Researcher: This site mixes exposed backbone with greasy and charged side chains, so a binder must cover the nonpolar patches without stranding polar groups away from water. The target is a peptidoglycan DD-metalloendopeptidase family protein from Phenylobacterium sp., possibly just one domain of it.

Target sequence: REHEGVDYVATAGQTVTAPISGYVSKIGYAYPDDQTLRFVEIDNPALHLTARVFYVDPGVAVGDAVAIGHPIGAAHSLQQRYRGITDHVHLEIAEAGQKVDAQRLILARNETVPVEAAGD

Starting minibinder, 68 residues: DEELFRQARREARKLQREARKRGIIMTVTIQQIGDLILIDALADGRLTLYIYRRVNGRLELIRVEPVQ

The two are predicted to dock like this:
């Protein structure tokens, strides 16, 4: 069973969040002939994971640290390139340089612990 | 496993409280992969990974590793 990546529906402008914790290692373009469709790459060398989140207008910069669930940008409309397609985000995750089934890692249970106000 | 997450939240809140005593706001995310609980702590632009395993129904910290 091969999943080269995971697509999930995202309305243009919808907040996109980090699928793994790590450091933003690259802001790039999904296609060489299209400067409007970009990706955010997050690298976690402690877990040997690299994620690329495609079709996102970045809200982070290379070098930024992110945790799972933190905003990294906003979904970009696919309609200019793919008229009529359902807008979505595309995610690829690699472990030790090899693409892995990103859905298994995304479906792993996770939660962010809220920061308590001072005086709690 | 709901019990493991409950224990992990207690550990995460301890980390946040210790950071707050030093004036540091720490963001913590808990993830379960198999029998391991991973706690990602983000503070001052640095990530630290705390890895726990389940031992007799309790979390045991087995490794603390800076994410570099």
């Amino acid at each position: 069973r091969e999943h080269e990546g995971v697509d999930y529906v995202a309305t243009a402008g919808q907040t996109v969040t980090a699928p793994i914790s790590g450091y933003v290692s690259k802001i790039g373009y999904a296609y060489p002939d299209d400067q409007t469709l970009r990706f955010v790459e997050i690298d976690n060398p402690a877990l040997h994971l690299t994620a690329r989140v495609f079709y996102v207008d970045p809200g982070v910069a290379v070098g930024d640290a992110v945790a799972i669930g933190h905003p990294i940008g906003a979904a970009h409309s696919l309609q200019q390139r793919y008229r009529g397609i359902t807008d979505h985000v595309h995610l690829e995750i690699a472990e030790a340089g090899q693409k892995v089934d990103a859905q298994r890692l995304i479906l792993a249970r996770n939660e962010t612990v809220p920061v308590e106000a001072a005086g709690d | 496993d709901e019990e493991l997450f409950r224990q992990a939240r207690r550990e995460a809140r301890k980390l946040q409280r210790e950071a707050r005593k030093r004036g540091i706001i720490m963001t913590v995310t808990i993830q379960q992969i198999g029998d391991l609980i991973l706690i990602d702590a983000l503070a001052d632009g640095r990530l630290t990974l705390y890895i726990y395993r389940r031992v007799n129904g309790r979390l045991e910290l087995i490794r603390v590793e800076p994410v570099q």

Modeller: Structures and outcomes here are computed, with each effect judged by a predicted interface score and nothing measured in a lab. The binder's first strand pairs with the target's backbone from Arg109 to Val113, its helix lies alongside, and its other strands cover the target around Tyr23 and Ala46. Each trial mutates the parent, the best binder so far.

Researcher: What does Arg20Ile do in the helix?

Modeller: It comes out level in the prediction, so the parent stays. Arginine only grazes the target's Glu116 and Ala117, and isoleucine makes no lasting contact.

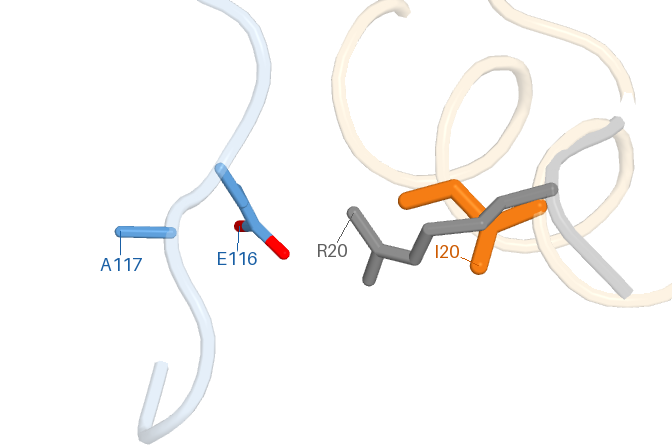
Arg20Ile near the target's Glu116 and Ala117, with the old side chain gray, the new one orange and target residues blue. Dashes in these pictures mark polar contacts in a single prediction; the text goes by what most predictions agree on, which may be fewer bonds.

Researcher: And Thr29Tyr, on the first strand?

Modeller: That is inferior by the score. Threonine rests against the target's Ile68, whereas the tyrosine variant has no reliable placement. The ring may be too large.

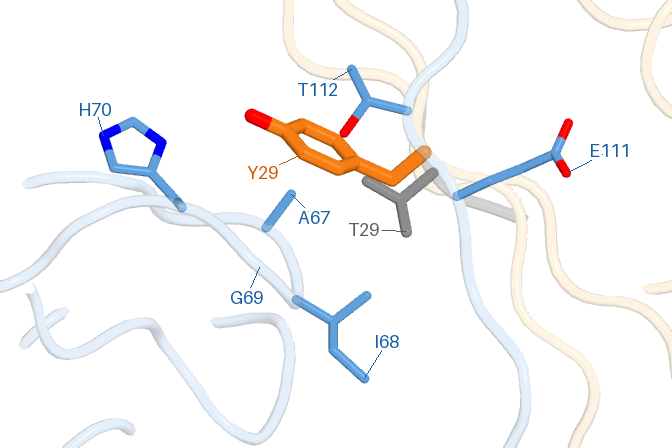
Thr29Tyr with target residues including Ile68, His70 and Thr112.

Researcher: How does Glu65Met fare on the fourth strand?

Modeller: It comes out ahead in the prediction and becomes the parent. Both residues lie against the target's Ala46, and an uncharged chain probably suits that methyl group better. The gain comes although the binder's Val67 loses its backbone hydrogen bond to target Tyr23 and its contact with target Pro45.

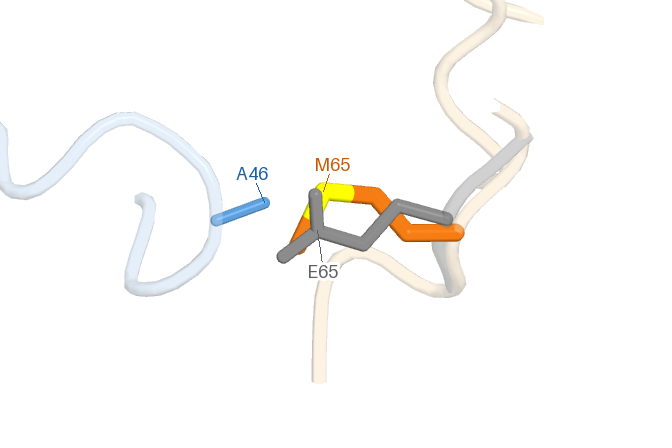
Glu65Met beside the target's Ala46.

Researcher: What about Ile25Ala, in a loop?

Modeller: The score is essentially unchanged, and the parent stands. A faint touch on the target's Val115 disappears, as does binder Gln31's contact with target Ile68. Neither seems essential.

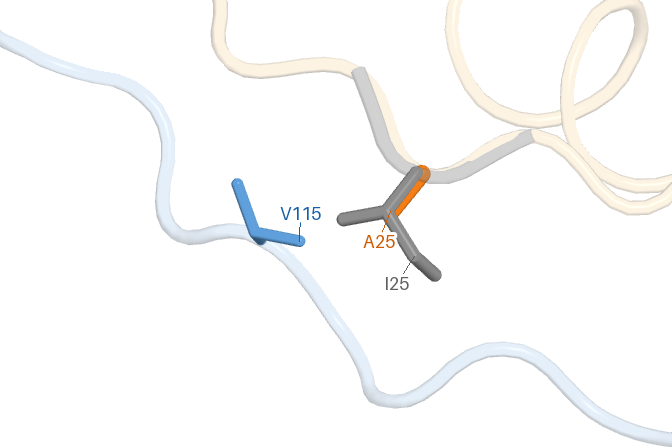
Ile25Ala near the target's Val115.

Researcher: Ile30His, on the first strand?

Modeller: A tie, so isoleucine stays. Histidine keeps the backbone bond to the target's Glu111 and adds packing and another hydrogen bond there. But binder positions 12, 28 and 30 all stop packing on target Val113, so gains and losses may cancel.

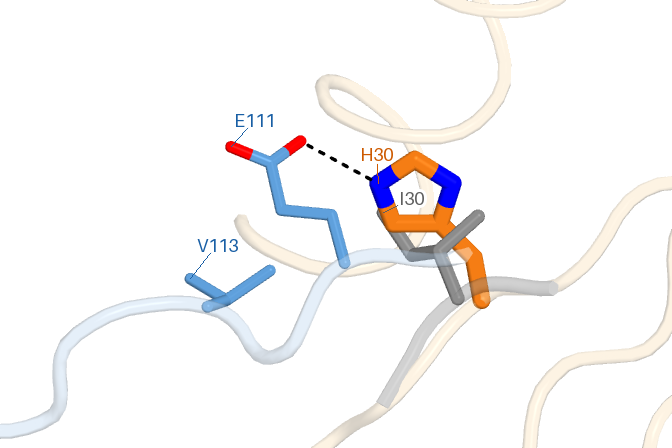
Ile30His with the target's Glu111 and Val113.

Researcher: What happens with Ala12Glu in the helix?

Modeller: It falls far behind in the prediction. Alanine sits against the target's Val113, and with glutamate no dependable pose emerges. A longer, charged chain probably fits poorly against that nonpolar neighbour.

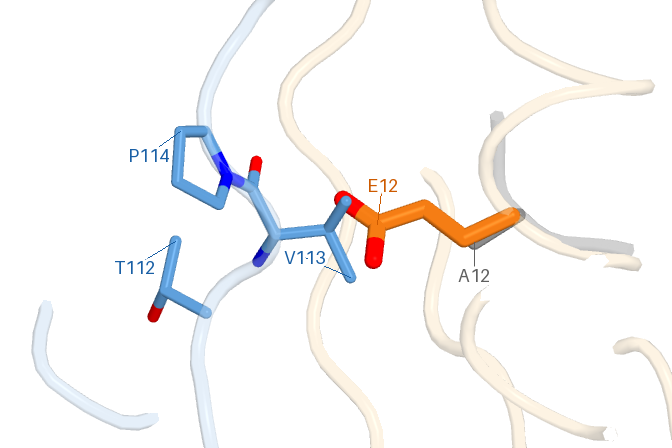
Ala12Glu laid onto the parent's pose, with the target's Thr112, Val113 and Pro114.

Researcher: And Asp40His, on the second strand?

Modeller: This is superior by the score and is carried forward. Histidine keeps aspartate's hydrogen bond and packing with the target's Ser21 and also reaches target Ile68. A largely neutral ring plausibly serves both neighbours. Binder Thr29 gains a bond to target Ile68's backbone and binder Leu47 reaches target Ala67, while binder Gln16 loses its bond to target Val113.

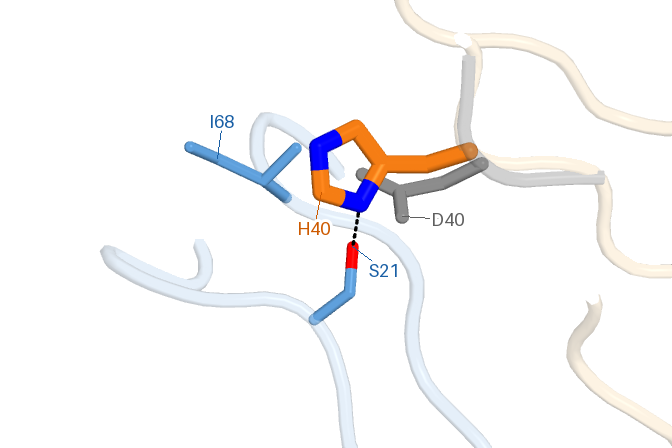
Asp40His with the target's Ser21 and Ile68.

Researcher: Does Phe5Trp, in the helix, change anything?

Modeller: Prediction puts it on a par with the parent, which stays. Tryptophan adds the target's Asn110 to phenylalanine's contacts with target Arg109 and Glu111, but covering more of this polar stretch brings no evident benefit.

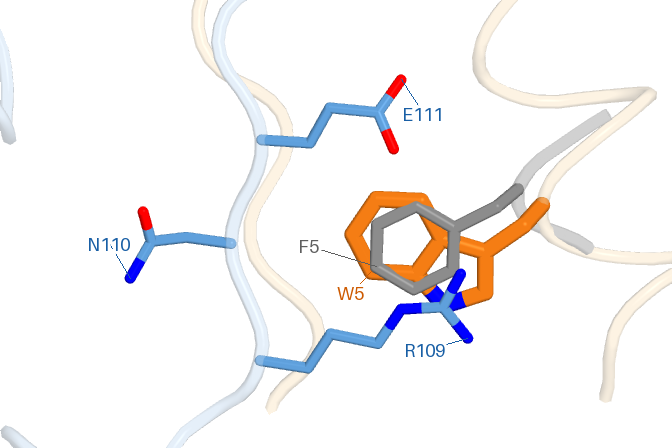
Phe5Trp with the target's Arg109, Asn110 and Glu111.

Researcher: Leu47Phe, on the binder's third strand?

Modeller: It is far inferior by the score. Leucine nestles against the target's Ser21, Gly22, Tyr23 and Ala67, with a backbone hydrogen bond to Tyr23. The phenylalanine variant cannot be placed with confidence, suggesting that a rigid ring is the wrong shape here.

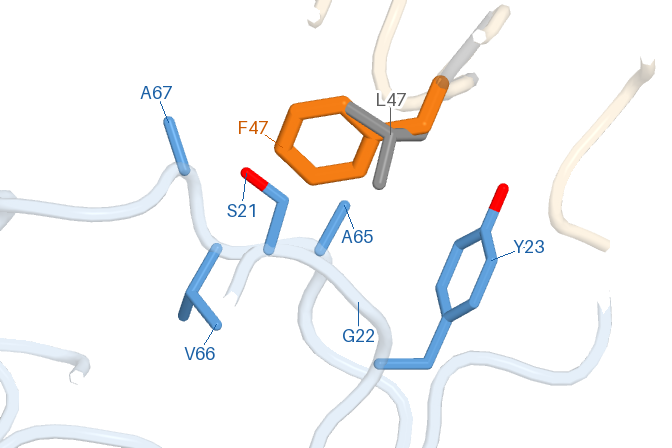
Leu47Phe with target residues including Ser21, Gly22, Tyr23 and Ala67.

Researcher: How about Thr29Val?

Modeller: Valine comes out ahead in the prediction, giving a new parent. It keeps threonine's packing on the target's Ile68, Asn110 and Thr112 but gives up the hydrogen bond to Ile68's backbone. Swapping hydroxyl for methyl at similar size probably improves the nonpolar fit. Binder Gln16 also regains its bond to target Val113's backbone.

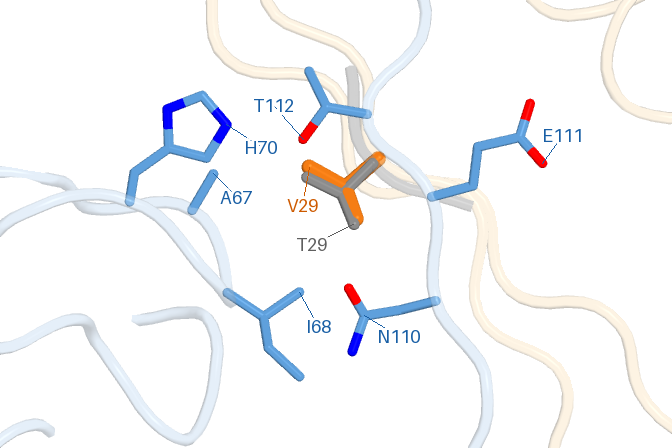
Thr29Val with target residues including Ile68, Asn110 and Thr112.

Researcher: What of Gly45Leu, in a binder loop?

Modeller: By the score it is inferior, so glycine stays. Both residues merely brush the target's Tyr23 and Ala65, leaving the drop unexplained by contacts. The loop may need glycine's backbone freedom.

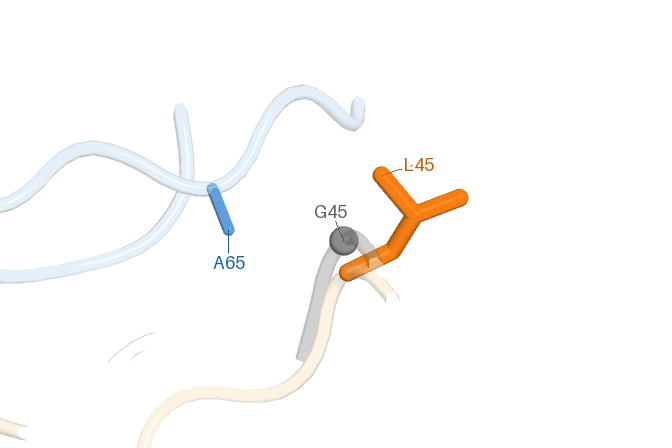
Gly45Leu near the target's Ala65.

Researcher: And Asp1Leu, at the amino terminus?

Modeller: It comes out behind in the prediction. Aspartate has no stable target contact, and leucine only skims the target's Arg109. Binder Val29 loses its contact with target Asn110, but the cause of the decline is unclear.

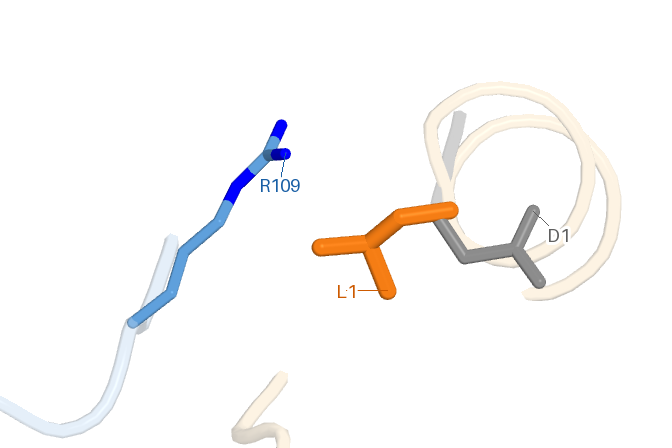
Asp1Leu near the target's Arg109.

Researcher: Gln68Trp, at the binder's other end?

Modeller: The prediction puts it far behind. Both side chains lie against the target's Tyr23, so the contacts do not account for this, though the bulky ring may fit awkwardly.

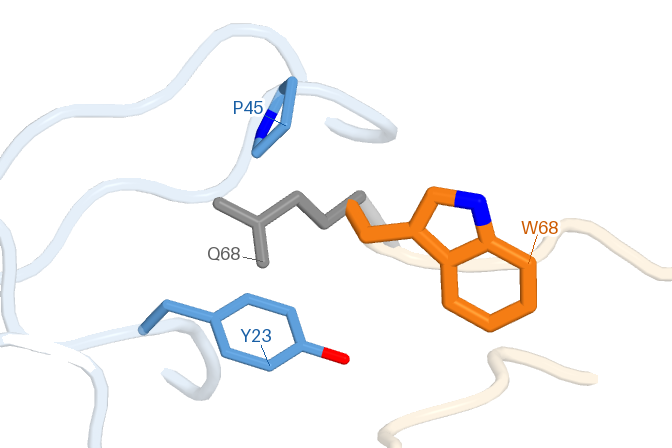
Gln68Trp with the target's Tyr23 and Pro45.

Researcher: What does neighbouring Val67Tyr do?

Modeller: It is much inferior by the score. In this parent, valine packs on the target's Tyr23, Asn44 and Ala46 and pairs with Ala46's backbone. Tyrosine loses both the Asn44 contact and the pairing, perhaps because its bulk displaces the chain.

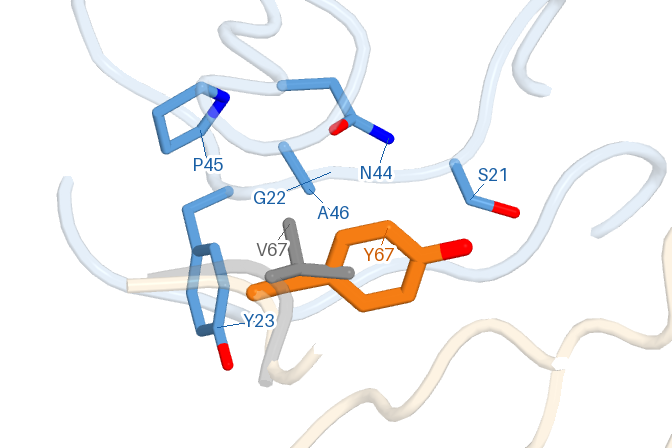
Val67Tyr with target residues including Tyr23, Asn44 and Ala46.

Researcher: And Val29Ile?

Modeller: Isoleucine lands behind the parent in the prediction. It still meets the target's Ile68 and Thr112 but loses Asn110. Even one extra carbon appears to disturb the fit.

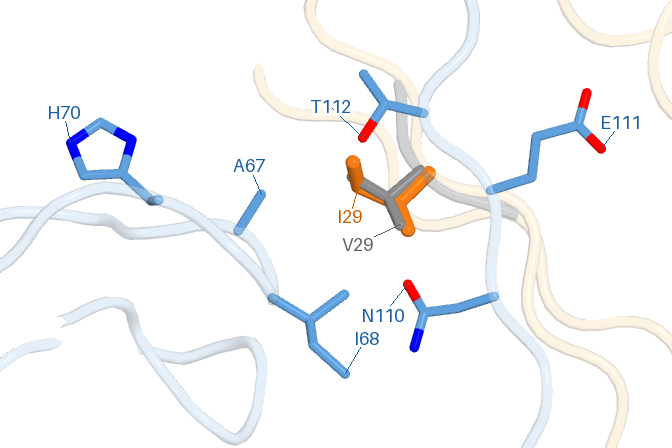
Val29Ile with target residues including Ile68, Asn110 and Thr112.

Researcher: How does Glu2Asn fare in the helix?

Modeller: It draws level by the score and is not kept. The salt bridge to the target's Arg109 becomes a hydrogen bond, so the charge pairing seems dispensable.

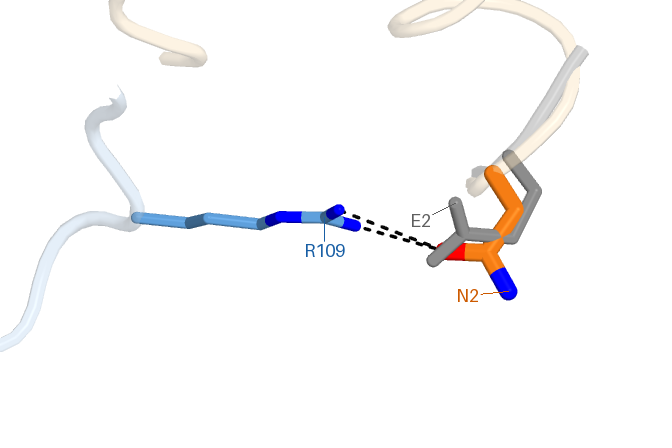
Glu2Asn beside the target's Arg109.

Researcher: Phe5Ile?

Modeller: The prediction hardly moves, and phenylalanine stays. Packing on the target's Arg109 and Glu111 dwindles to a light touch on Glu111, and binder Glu2's salt bridge goes. With tryptophan also neutral, this position looks tolerant.

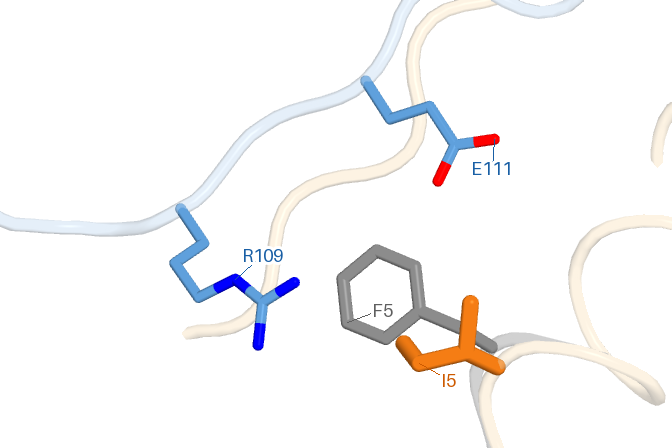
Phe5Ile with the target's Arg109 and Glu111.

Researcher: What about Arg20Tyr?

Modeller: It is about even by the score, leaving the parent in place. Arginine's glancing contact with the target's Val115 and Glu116 vanishes without apparent cost.

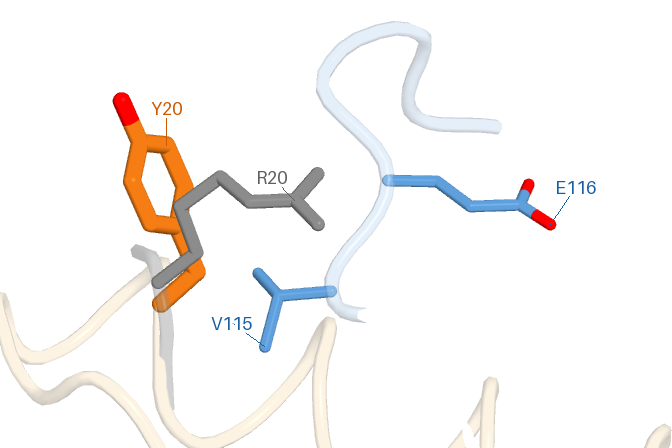
Arg20Tyr near the target's Val115 and Glu116.

Researcher: And Val29Lys?

Modeller: Lysine comes out far behind in the prediction. It keeps the target's Ile68 and Thr112, reaches Ala67 and hydrogen-bonds to Thr112, but loses Asn110. The new bond probably cannot pay for a long, charged chain in a snug spot.

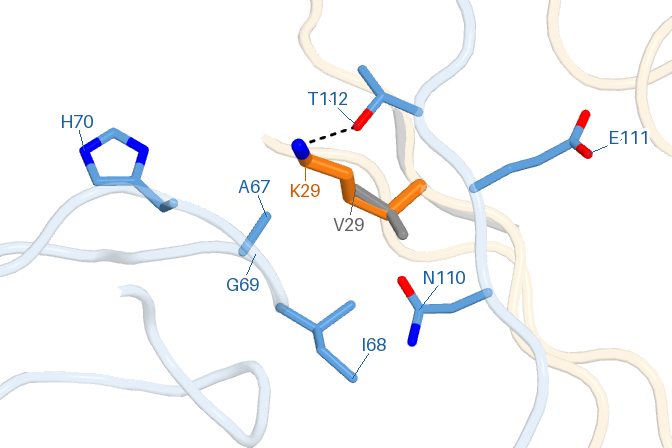
Val29Lys with target residues including Ala67, Ile68, Asn110 and Thr112.

Researcher: Which design is best overall?

Modeller: The one carrying Glu65Met, Asp40His and Thr29Val. It is far superior to the start by the score and its predicted interface is confident, though real binding is unknown.

Final sequence: DEELFRQARREARKLQREARKRGIIMTVVIQQIGDLILIHALADGRLTLYIYRRVNGRLELIRVMPVQ

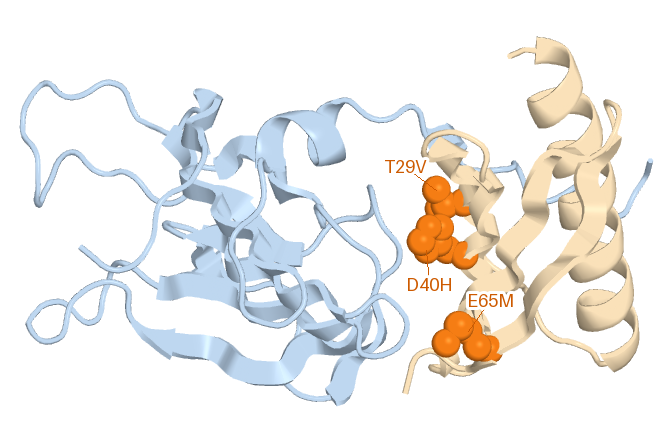
The final complex, with the target pale blue, the binder pale orange and side chains that differ from the start as orange spheres.

Researcher: What does this target want from a binder?

Modeller: The predictions favor close fit over bulk, built on backbone pairing of binder positions 28, 30 and 32 with the target's Val113, Glu111 and Arg109. On the binder, they favor valine at 29 against target Ile68, alanine at 12 against target Val113, and histidine at 40 to bond with target Ser21 while covering Ile68. Around the target's Tyr23 and Ala46, they favor leucine at binder position 47, methionine at 65 and valine at 67.

They disfavor aromatic replacements at binder positions 29, 47, 67 and 68, glutamate at 12, isoleucine or lysine at 29, and leucine in place of Gly45 or Asp1. Binder positions 2, 5, 20, 25 and 30 tolerate the changes tried but gain nothing from them.